# Fitting a nanobody to the helices of HypA

Near the end of a helix in HypA, a hydrogenase maturation factor from *Lolliginicoccus*, a leucine presents an oily side chain just before the backbone turns into a loop. The site around it combines hydrophobic surface, exposed backbone and the acidic face of another helix. The binder is a nanobody of 114 residues. Every structure and outcome here is computed, so a change in binding is a prediction, never a measurement.

Target sequence: MHELAITESIVDAVCEHAAGRRVRSVQVEIGALCAVVPDAMHFCFDLATAGTIADGAALDLDIITARARCKACDREFVLVDMILLCDCGSADVDVITGREMCIKSMKVG

Starting nanobody: DVQLQESGGGLVQAGGSLRLSCAASGSPLSNFMTGWWRQAPGKEREFVARINLSGKPYLADSVKGRFTISIDSAENTLALQMNRLKPEDTAVYYCFALGDDLYWGQGTQVTVSS

In silico complex, binder last:
Amino acid sequence: MHELAITESIVDAVCEHAAGRRVRSVQVEIGALCAVVPDAMHFCFDLATAGTIADGAALDLDIITARARCKACDREFVLVDMILLCDCGSADVDVITGREMCIKSMKVG
Amino acid sequence: DVQLQESGGGLVQAGGSLRLSCAASGSPLSNFMTGWWRQAPGKEREFVARINLSGKPYLADSVKGRFTISIDSAENTLALQMNRLKPEDTAVYYCFALGDDLYWGQGTQVTVSS
């Protein structure tokens, strides 16, 4: 499961960074192109933190809008349906945002 | 889909041991985060132990050093070995498997008498 694997990785990183301190909250940025379901992420996080120093921690999920730039016409556009195709008909695009997978912040203590 | 069937519950004296099994069918347990939760009468359900997708086990503080969780891949069975049982371990124990969806067994009763 996509969300479960991502969540396990996040929890492992959070617990390593906490260095034995209790984790109270975690803010995570996830790009829209990662195609996660937020409710599934929260659900997986609750289960993946049980029995760790992050047990009971709040998860704040920021879904980052996917944006691309067309190399043919140099327009920047939002990727709504995850199809990498410009309105001009070109598939030659650079993804600017939407692939993020990072812990932005965490609160300990 | 996966179907889960617990077994091995029963009545045991304090200080004794019991081994719970959760037989899985329909899909390999290696595709899931899998583990155990328990619920005592009148209380909220409580995490006991799990094995993550990575294969790494986690146990609740209340059972560390007393309980061990493992998967038998050949039998596709999750096991919970419970040693030095206490009356407060009395509960219905539910195995779970989390993949695309969350699957639960029907539960098995463990009763620890003093």
């Amino acid at each position: 499961m996509h969300e479960l694997a991502i969540t396990e990785s996040i929890v492992d990183a959070v617990c390593e960074h906490a260095a034995g301190r209790r984790v109270r909250s975690v803010q995570v940025e996830i790009g829209a192109l990662c195609a996660v379901v937020p409710d599934a992420m929260h659900f997986c996080f609750d289960l993946a933190t049980a029995g760790t120093i992050a047990d009971g921690a709040a998860l704040d999920l920021d879904i980052i809008t996917a944006r691309a730039r067309c190399k043919a016409c140099d327009r920047e556009f939002v990727l709504v349906d995850m199809i990498l195709l410009c309105d001009c008909g070109s598939a030659d695009v650079d993804v600017i945002t939407g692939r993020e997978m990072c812990i932005k912040s965490m609160k300990v203590g | 889909d996966v179907q889960l069937q617990e077994s091995g519950g029963g009545l045991v004296q304090a200080g004794g041991s019991l081994r719970l099994s959760c037989a899985a069918s329909g899909s390999p347990l290696s595709n899931f985060m899998t583990g155990w939760w328990r619920q005592a009468p009148g209380k909220e359900r409580e995490f006991v132990a799990r094995i993550n997708l990575s294969g790494k086990p986690y146990l609740a503080d209340s059972v560390k050093g007393r309980f061990t969780i493992s998967i038998d891949s050949a039998e596709n069975t999750l096991a919970l070995q419970m040693n030095r049982l206490k009356p407060e371990d009395t509960a219905v124990y539910y195995c779970f498997a989390l993949g695309d969806d969350l699957y639960w067994g029907q539960g098995t009763q463990v009763t620890v008498s003093s």

Residues are numbered sequentially along each chain, not by an antibody convention. That leucine is the target's L47. At the start, the binder's M33, in CDR1, and L98, in CDR3, rest against it and against target L4. The binder's CDR2 spans from target E8 and D12 to the loop at target A50, G51 and T52. Each trial mutates the running best, at first the starting design, and is compared with it.

## The binder's CDR2 and CDR3

What happens when N52→S and Y58→V in CDR2 are combined with L98→F in CDR3? The design ranks far lower and is set aside. Binder N52 lies against target E8, Y58 hydrogen-bonds to target D12 and touches T52, and L98 sits among target L4, F43 and L47. The mutant has no reliable pose, so its contacts are unknown. Valine cannot make the tyrosine's side-chain hydrogen bond, and phenylalanine needs more room than leucine, but the trial cannot assign blame to any one mutation.

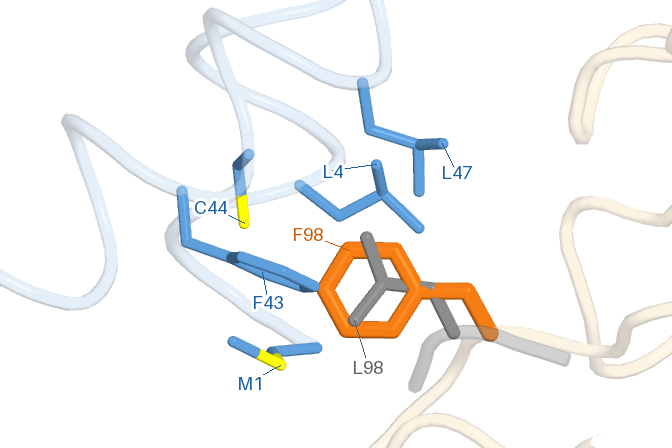
L98→F with target M1, L4, F43, C44 and L47, showing the old side chain in gray, the new one in orange and the target's residues in blue. These views use one predicted model apiece and draw its polar contacts as dashes; some don't hold up in repeat predictions, and the text doesn't count them.

How does L102→Y, late in CDR3, fare by itself? It is predicted to be very harmful, and the leucine stays. Binder L102 packs against target F43, whereas with tyrosine the model cannot place the nanobody with confidence. Pairing two aromatic rings can be favorable, but this spot may lack room for the larger, more rigid side chain.

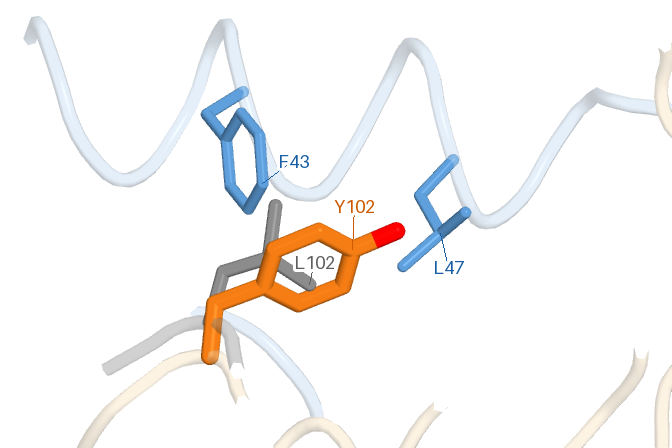
L102→Y with target F43 and L47.

What about S54→A and L59→I in CDR2, together with D100→Y in CDR3? Predicted affinity decreases sharply, and none is kept. These binder residues only graze the target, S54 at E8, L59 at G51 and D100 at M1, yet no dependable pose survives their replacement. Such light contacts do not explain so large a loss.

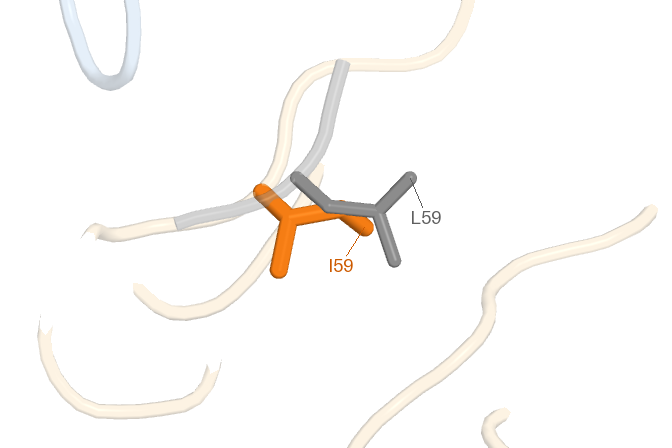
L59→I, with no target residue near enough to be drawn.

What if the same positions take S54→V, L59→Y and D100→N? This design is much less likely to bind, by the model, and is also dropped. The same faint contacts give way to an uncertain pose. Both trials remove the hydroxyl at binder position 54 and the negative charge at 100, and both alter 59, so the cause could lie at any of them.

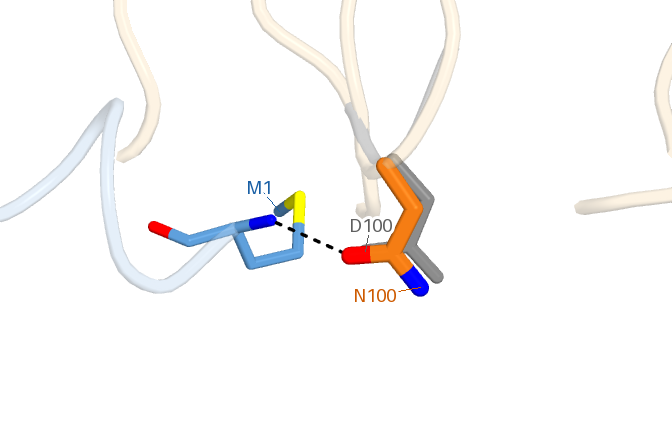
D100→N with target M1.

## Facing the target's A50–G51 loop

How does the design respond to R50→N, at the base of CDR2? The modelled interaction gets far weaker, so the arginine remains. Binder R50 hydrogen-bonds to the backbone of target L47, A48 and A50 and lies against A48, while the asparagine variant yields no trustworthy pose. Backbone carbonyls left exposed at the end of a helix are natural partners for a positive group. Asparagine is neutral and probably too short to reach them.

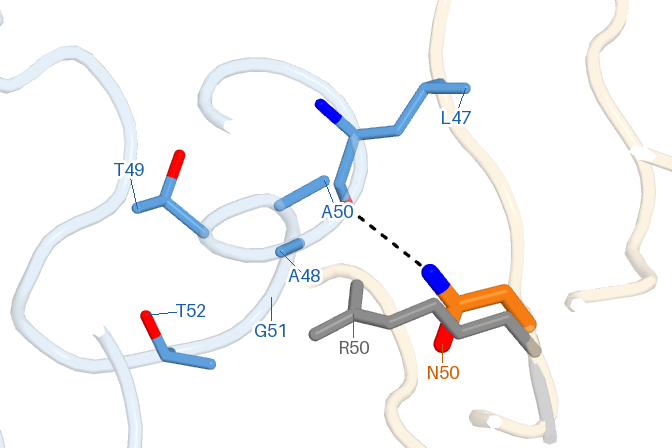
R50→N with the target stretch from L47 to T52.

What does L59→K, at the far end of CDR2, do? It ranks higher and becomes the running best. Leucine and lysine alike merely brush target G51, so the contacts do not account for the gain. A charged side chain may simply suit a position that faces mostly solvent.

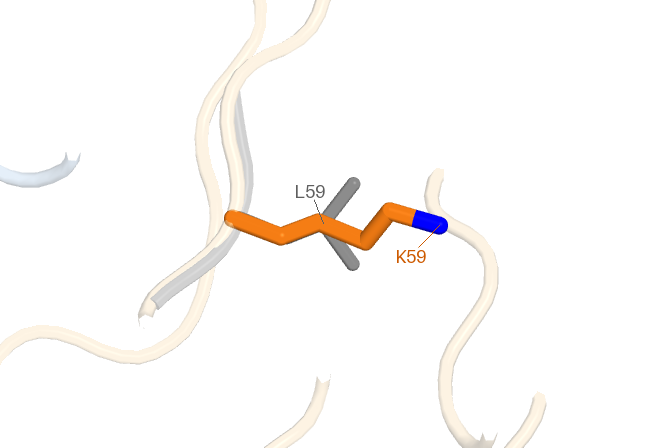
L59→K, with no target residue within drawing distance.

## The hydrophobic patch and its surroundings

What comes of G99→F in CDR3? It is predicted to be harmless but no real help, and it is not carried forward. The binder's glycine hardly reaches target M1, while phenylalanine packs against it. The new contact may be worth little because the first residue of a chain is often mobile.

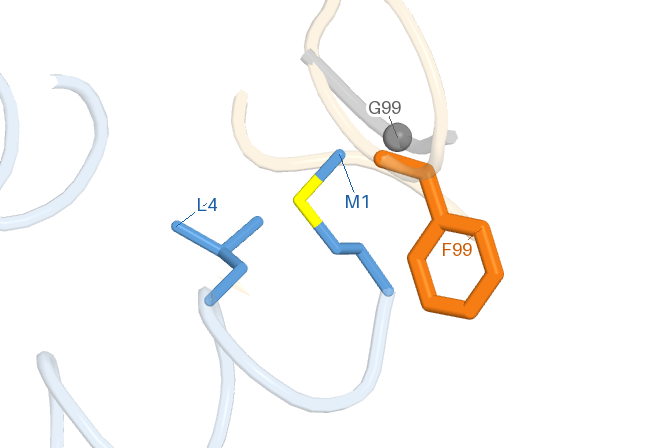
G99→F with target M1 and L4.

How does the neighboring mutation L98→Y fare? Predicted affinity decreases steeply, and the running best is unchanged. Binder L98 fits among target L4, F43 and L47, but with tyrosine the model finds no convincing pose. In this version of the nanobody, the surroundings seem unable to accommodate the ring.

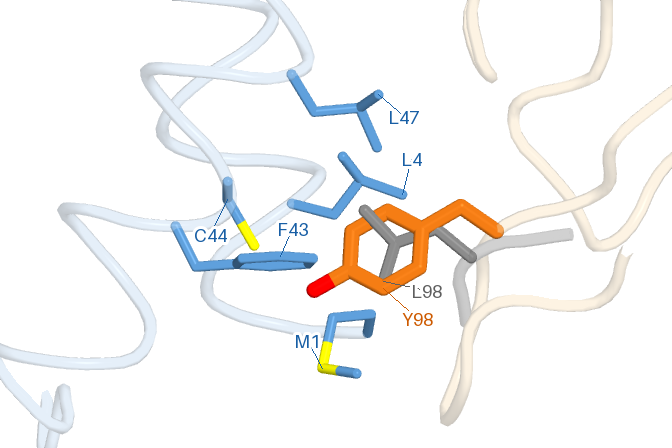
L98→Y with target M1, L4, F43, C44 and L47.

What happens with M33→R in CDR1, S54→R in CDR2 and L98→V in CDR3? The combination ranks far lower and is discarded. Binder M33 touches target L4, E8, L47 and A48, S54 skims E8, and L98 covers the hydrophobic patch. The mutant cannot be positioned reliably. Arginine might seem a good partner for E8, but at position 33 it would bring charge into largely oily surroundings, and valine at 98 would reach less of the patch. Neither explanation is tested separately.

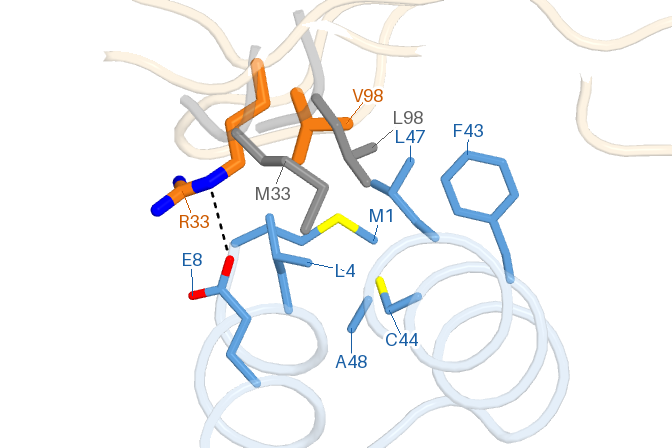
M33→R and L98→V with target M1, L4, E8, F43, C44, L47 and A48.

And if R50→K, L98→Y and G99→F are made together? The modelled interaction gets stronger, and all three enter the running best. Binder K50 preserves the hydrogen bonds to the backbone of target L47, A48 and A50, though it no longer packs against A48. Binder Y98 keeps the leucine's partners, target L4, F43 and L47, and adds C44. Binder F99 now rests on target H2 and makes a backbone hydrogen bond with it. Elsewhere, binder D100 gains a hydrogen bond to H2 and Y58 reaches target G51, while M33 loses target A48 and L102 eases away from target F43.

Alone, L98→Y is predicted to be very harmful and G99→F neutral, so the effect of a mutation here depends on its company. Perhaps the slimmer lysine and an adjusted CDR3 let the tyrosine settle, but the credit belongs to the combination.

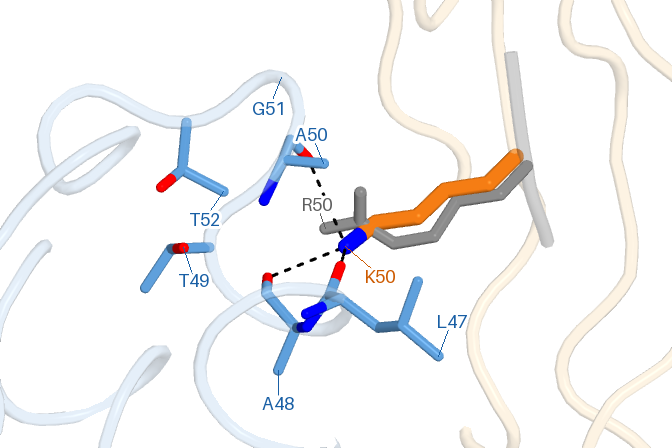
R50→K with the target stretch from L47 to T52.

## Along the target's first helix

What is the effect of L53→F in CDR2? The design is far less likely to bind, by the model, and the leucine is retained. Binder L53 nestles against target L4, A5 and E8 and makes a backbone hydrogen bond with E8. Phenylalanine leaves the pose unresolved. Although equally oily, its ring may be too large to lie so close to the helix.

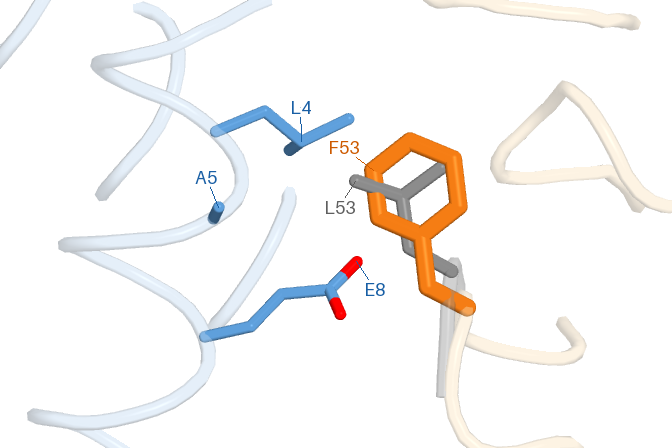
L53→F with target L4, A5 and E8.

What about L53→S, K59→A and Y98→S, which shrink three side chains? The design ranks lower and is not adopted. Binder S53 keeps the backbone hydrogen bond to target E8 and adds one through its side chain, but gives up the leucine's packing. Binder A59 grazes target G51 as the lysine does, and S98 retains only a faint touch of target L4.

The nanobody also shifts. Its M33, W37 and L102 pick up target A48, L47 and M1, respectively, while its N52 and S54 lose their contacts with E8 and Y58 loses its hydrogen bond to D12. The new contacts apparently do not repay these losses, though the share of each mutation is unknown.

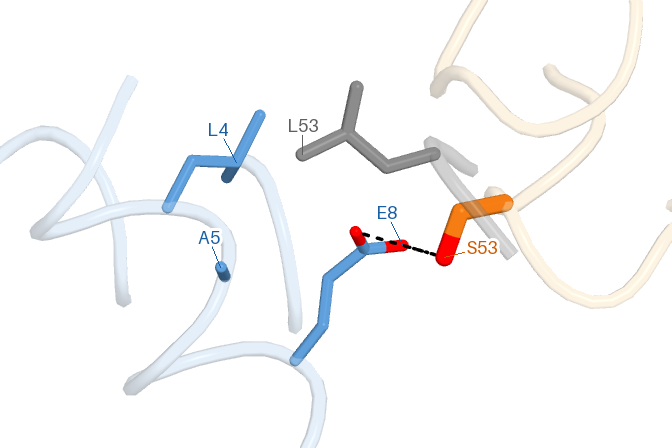
L53→S with target L4, A5 and E8.

How does S54→N do alone? It ranks about level with the running best, so the serine stays. In this design, binder S54 makes a backbone hydrogen bond with target E8. Asparagine keeps it and also hydrogen-bonds to target D12. A bond at the wet edge of an interface often just replaces one to water, which may be why predicted affinity holds steady.

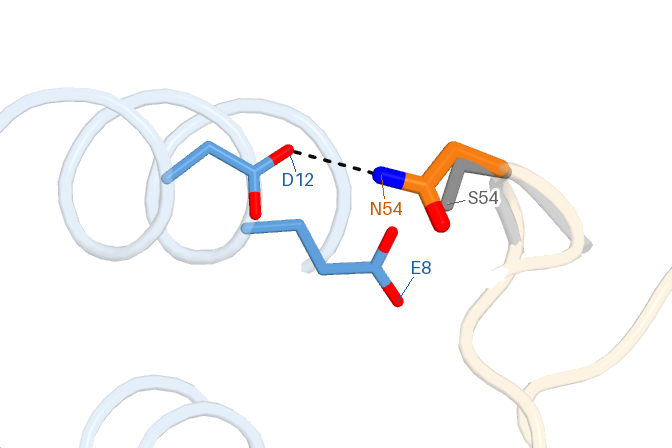
S54→N with target E8 and D12.

What follows from M33→L in CDR1? Predicted affinity decreases, and the methionine is kept. Binder M33 touches target L4, E8 and L47, whereas leucine reaches only L4 and L47, and the backbone hydrogen bond from binder S54 to E8 disappears. Methionine's unbranched, flexible side chain may fit between the helices more easily than branched leucine.

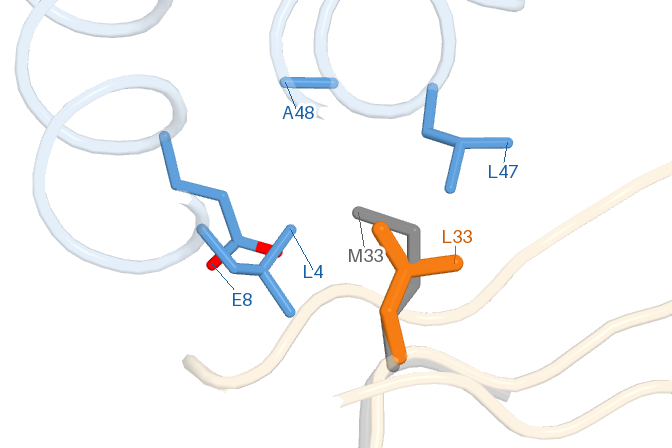
M33→L with target L4, E8, L47 and A48.

## Beside the target's F43

What does Y98→N do to the design? It is predicted to be very harmful and is left behind. Binder Y98 spreads over target L4, F43, C44 and L47, while asparagine gives no credible pose. A short polar side chain probably leaves this oily surface poorly covered, in keeping with the decline in the trial that puts serine here.

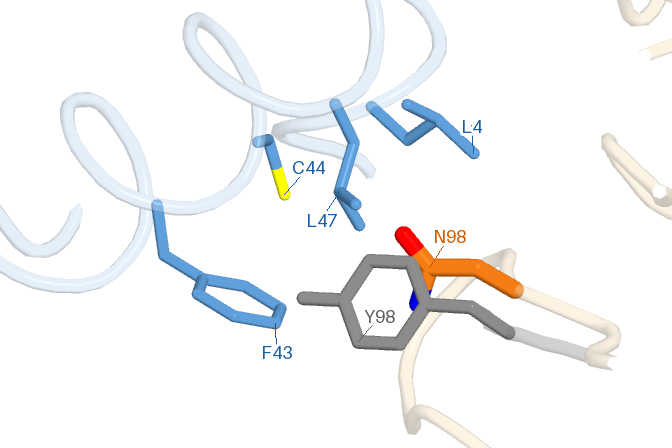
Y98→N with target L4, F43, C44 and L47.

What happens with L102→A? The design is more likely to bind, by the model, and takes over as the running best. Binder L102 by now only brushes target F43, and alanine makes no lasting contact at all. However, binder W37 in the framework and F96 at the base of CDR3 both come to rest on target L47. In exchange, binder M33 loses target L4 and S54 loses its backbone hydrogen bond to E8. Removing bulk may let the nanobody settle around L47, which would also fit the poor result with tyrosine at 102.

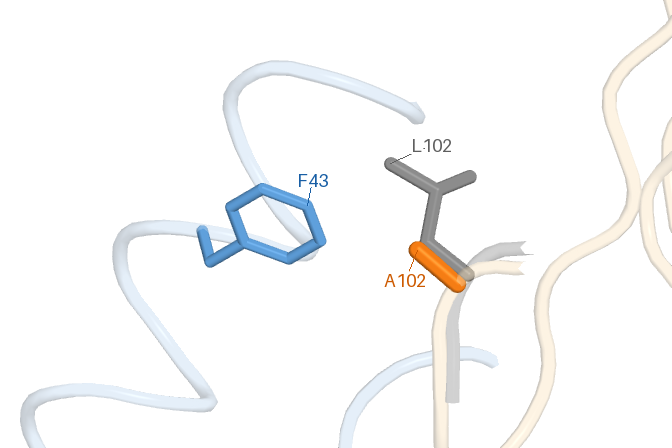
L102→A with target F43.

## The interface as a whole

The best design overall carries R50→K, L59→K, L98→Y, G99→F and L102→A. It ranks far higher than the start, with moderate confidence in its predicted interface.

Final nanobody: DVQLQESGGGLVQAGGSLRLSCAASGSPLSNFMTGWWRQAPGKEREFVAKINLSGKPYKADSVKGRFTISIDSAENTLALQMNRLKPEDTAVYYCFAYFDDAYWGQGTQVTVSS

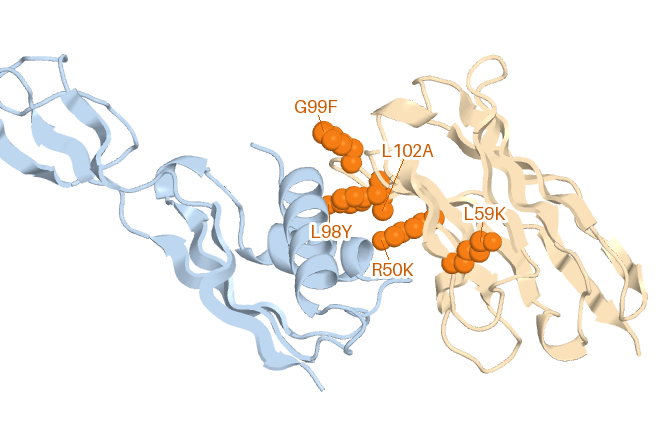
The whole final complex, with the target in pale blue, the binder in pale orange and the side chains that differ from the start as orange spheres.

The predictions favor a hydrophobic cradle for target L47, made by binder M33, W37, F96 and Y98, with the tyrosine also covering target L4, F43 and C44. That tyrosine is favored only in the company of binder K50 and F99, an arrangement in which F99 and D100 engage target H2. Binder position 50 appears to need a long, positive side chain for the backbone of target L47, A48 and A50, while binder F47 lies against target A50 and G51. Along the first helix, the model favors leucine at binder position 53 and retains N52 against target E8 and Y58 bonded to target D12, though these last two are never varied alone.

At the binder's edges, the predictions favor lysine at 59 and a small side chain at 102, and accept serine or asparagine at 54. They argue against aromatic rings at 53 and 102, a short neutral residue at 50, leucine at 33 and small polar residues at 98.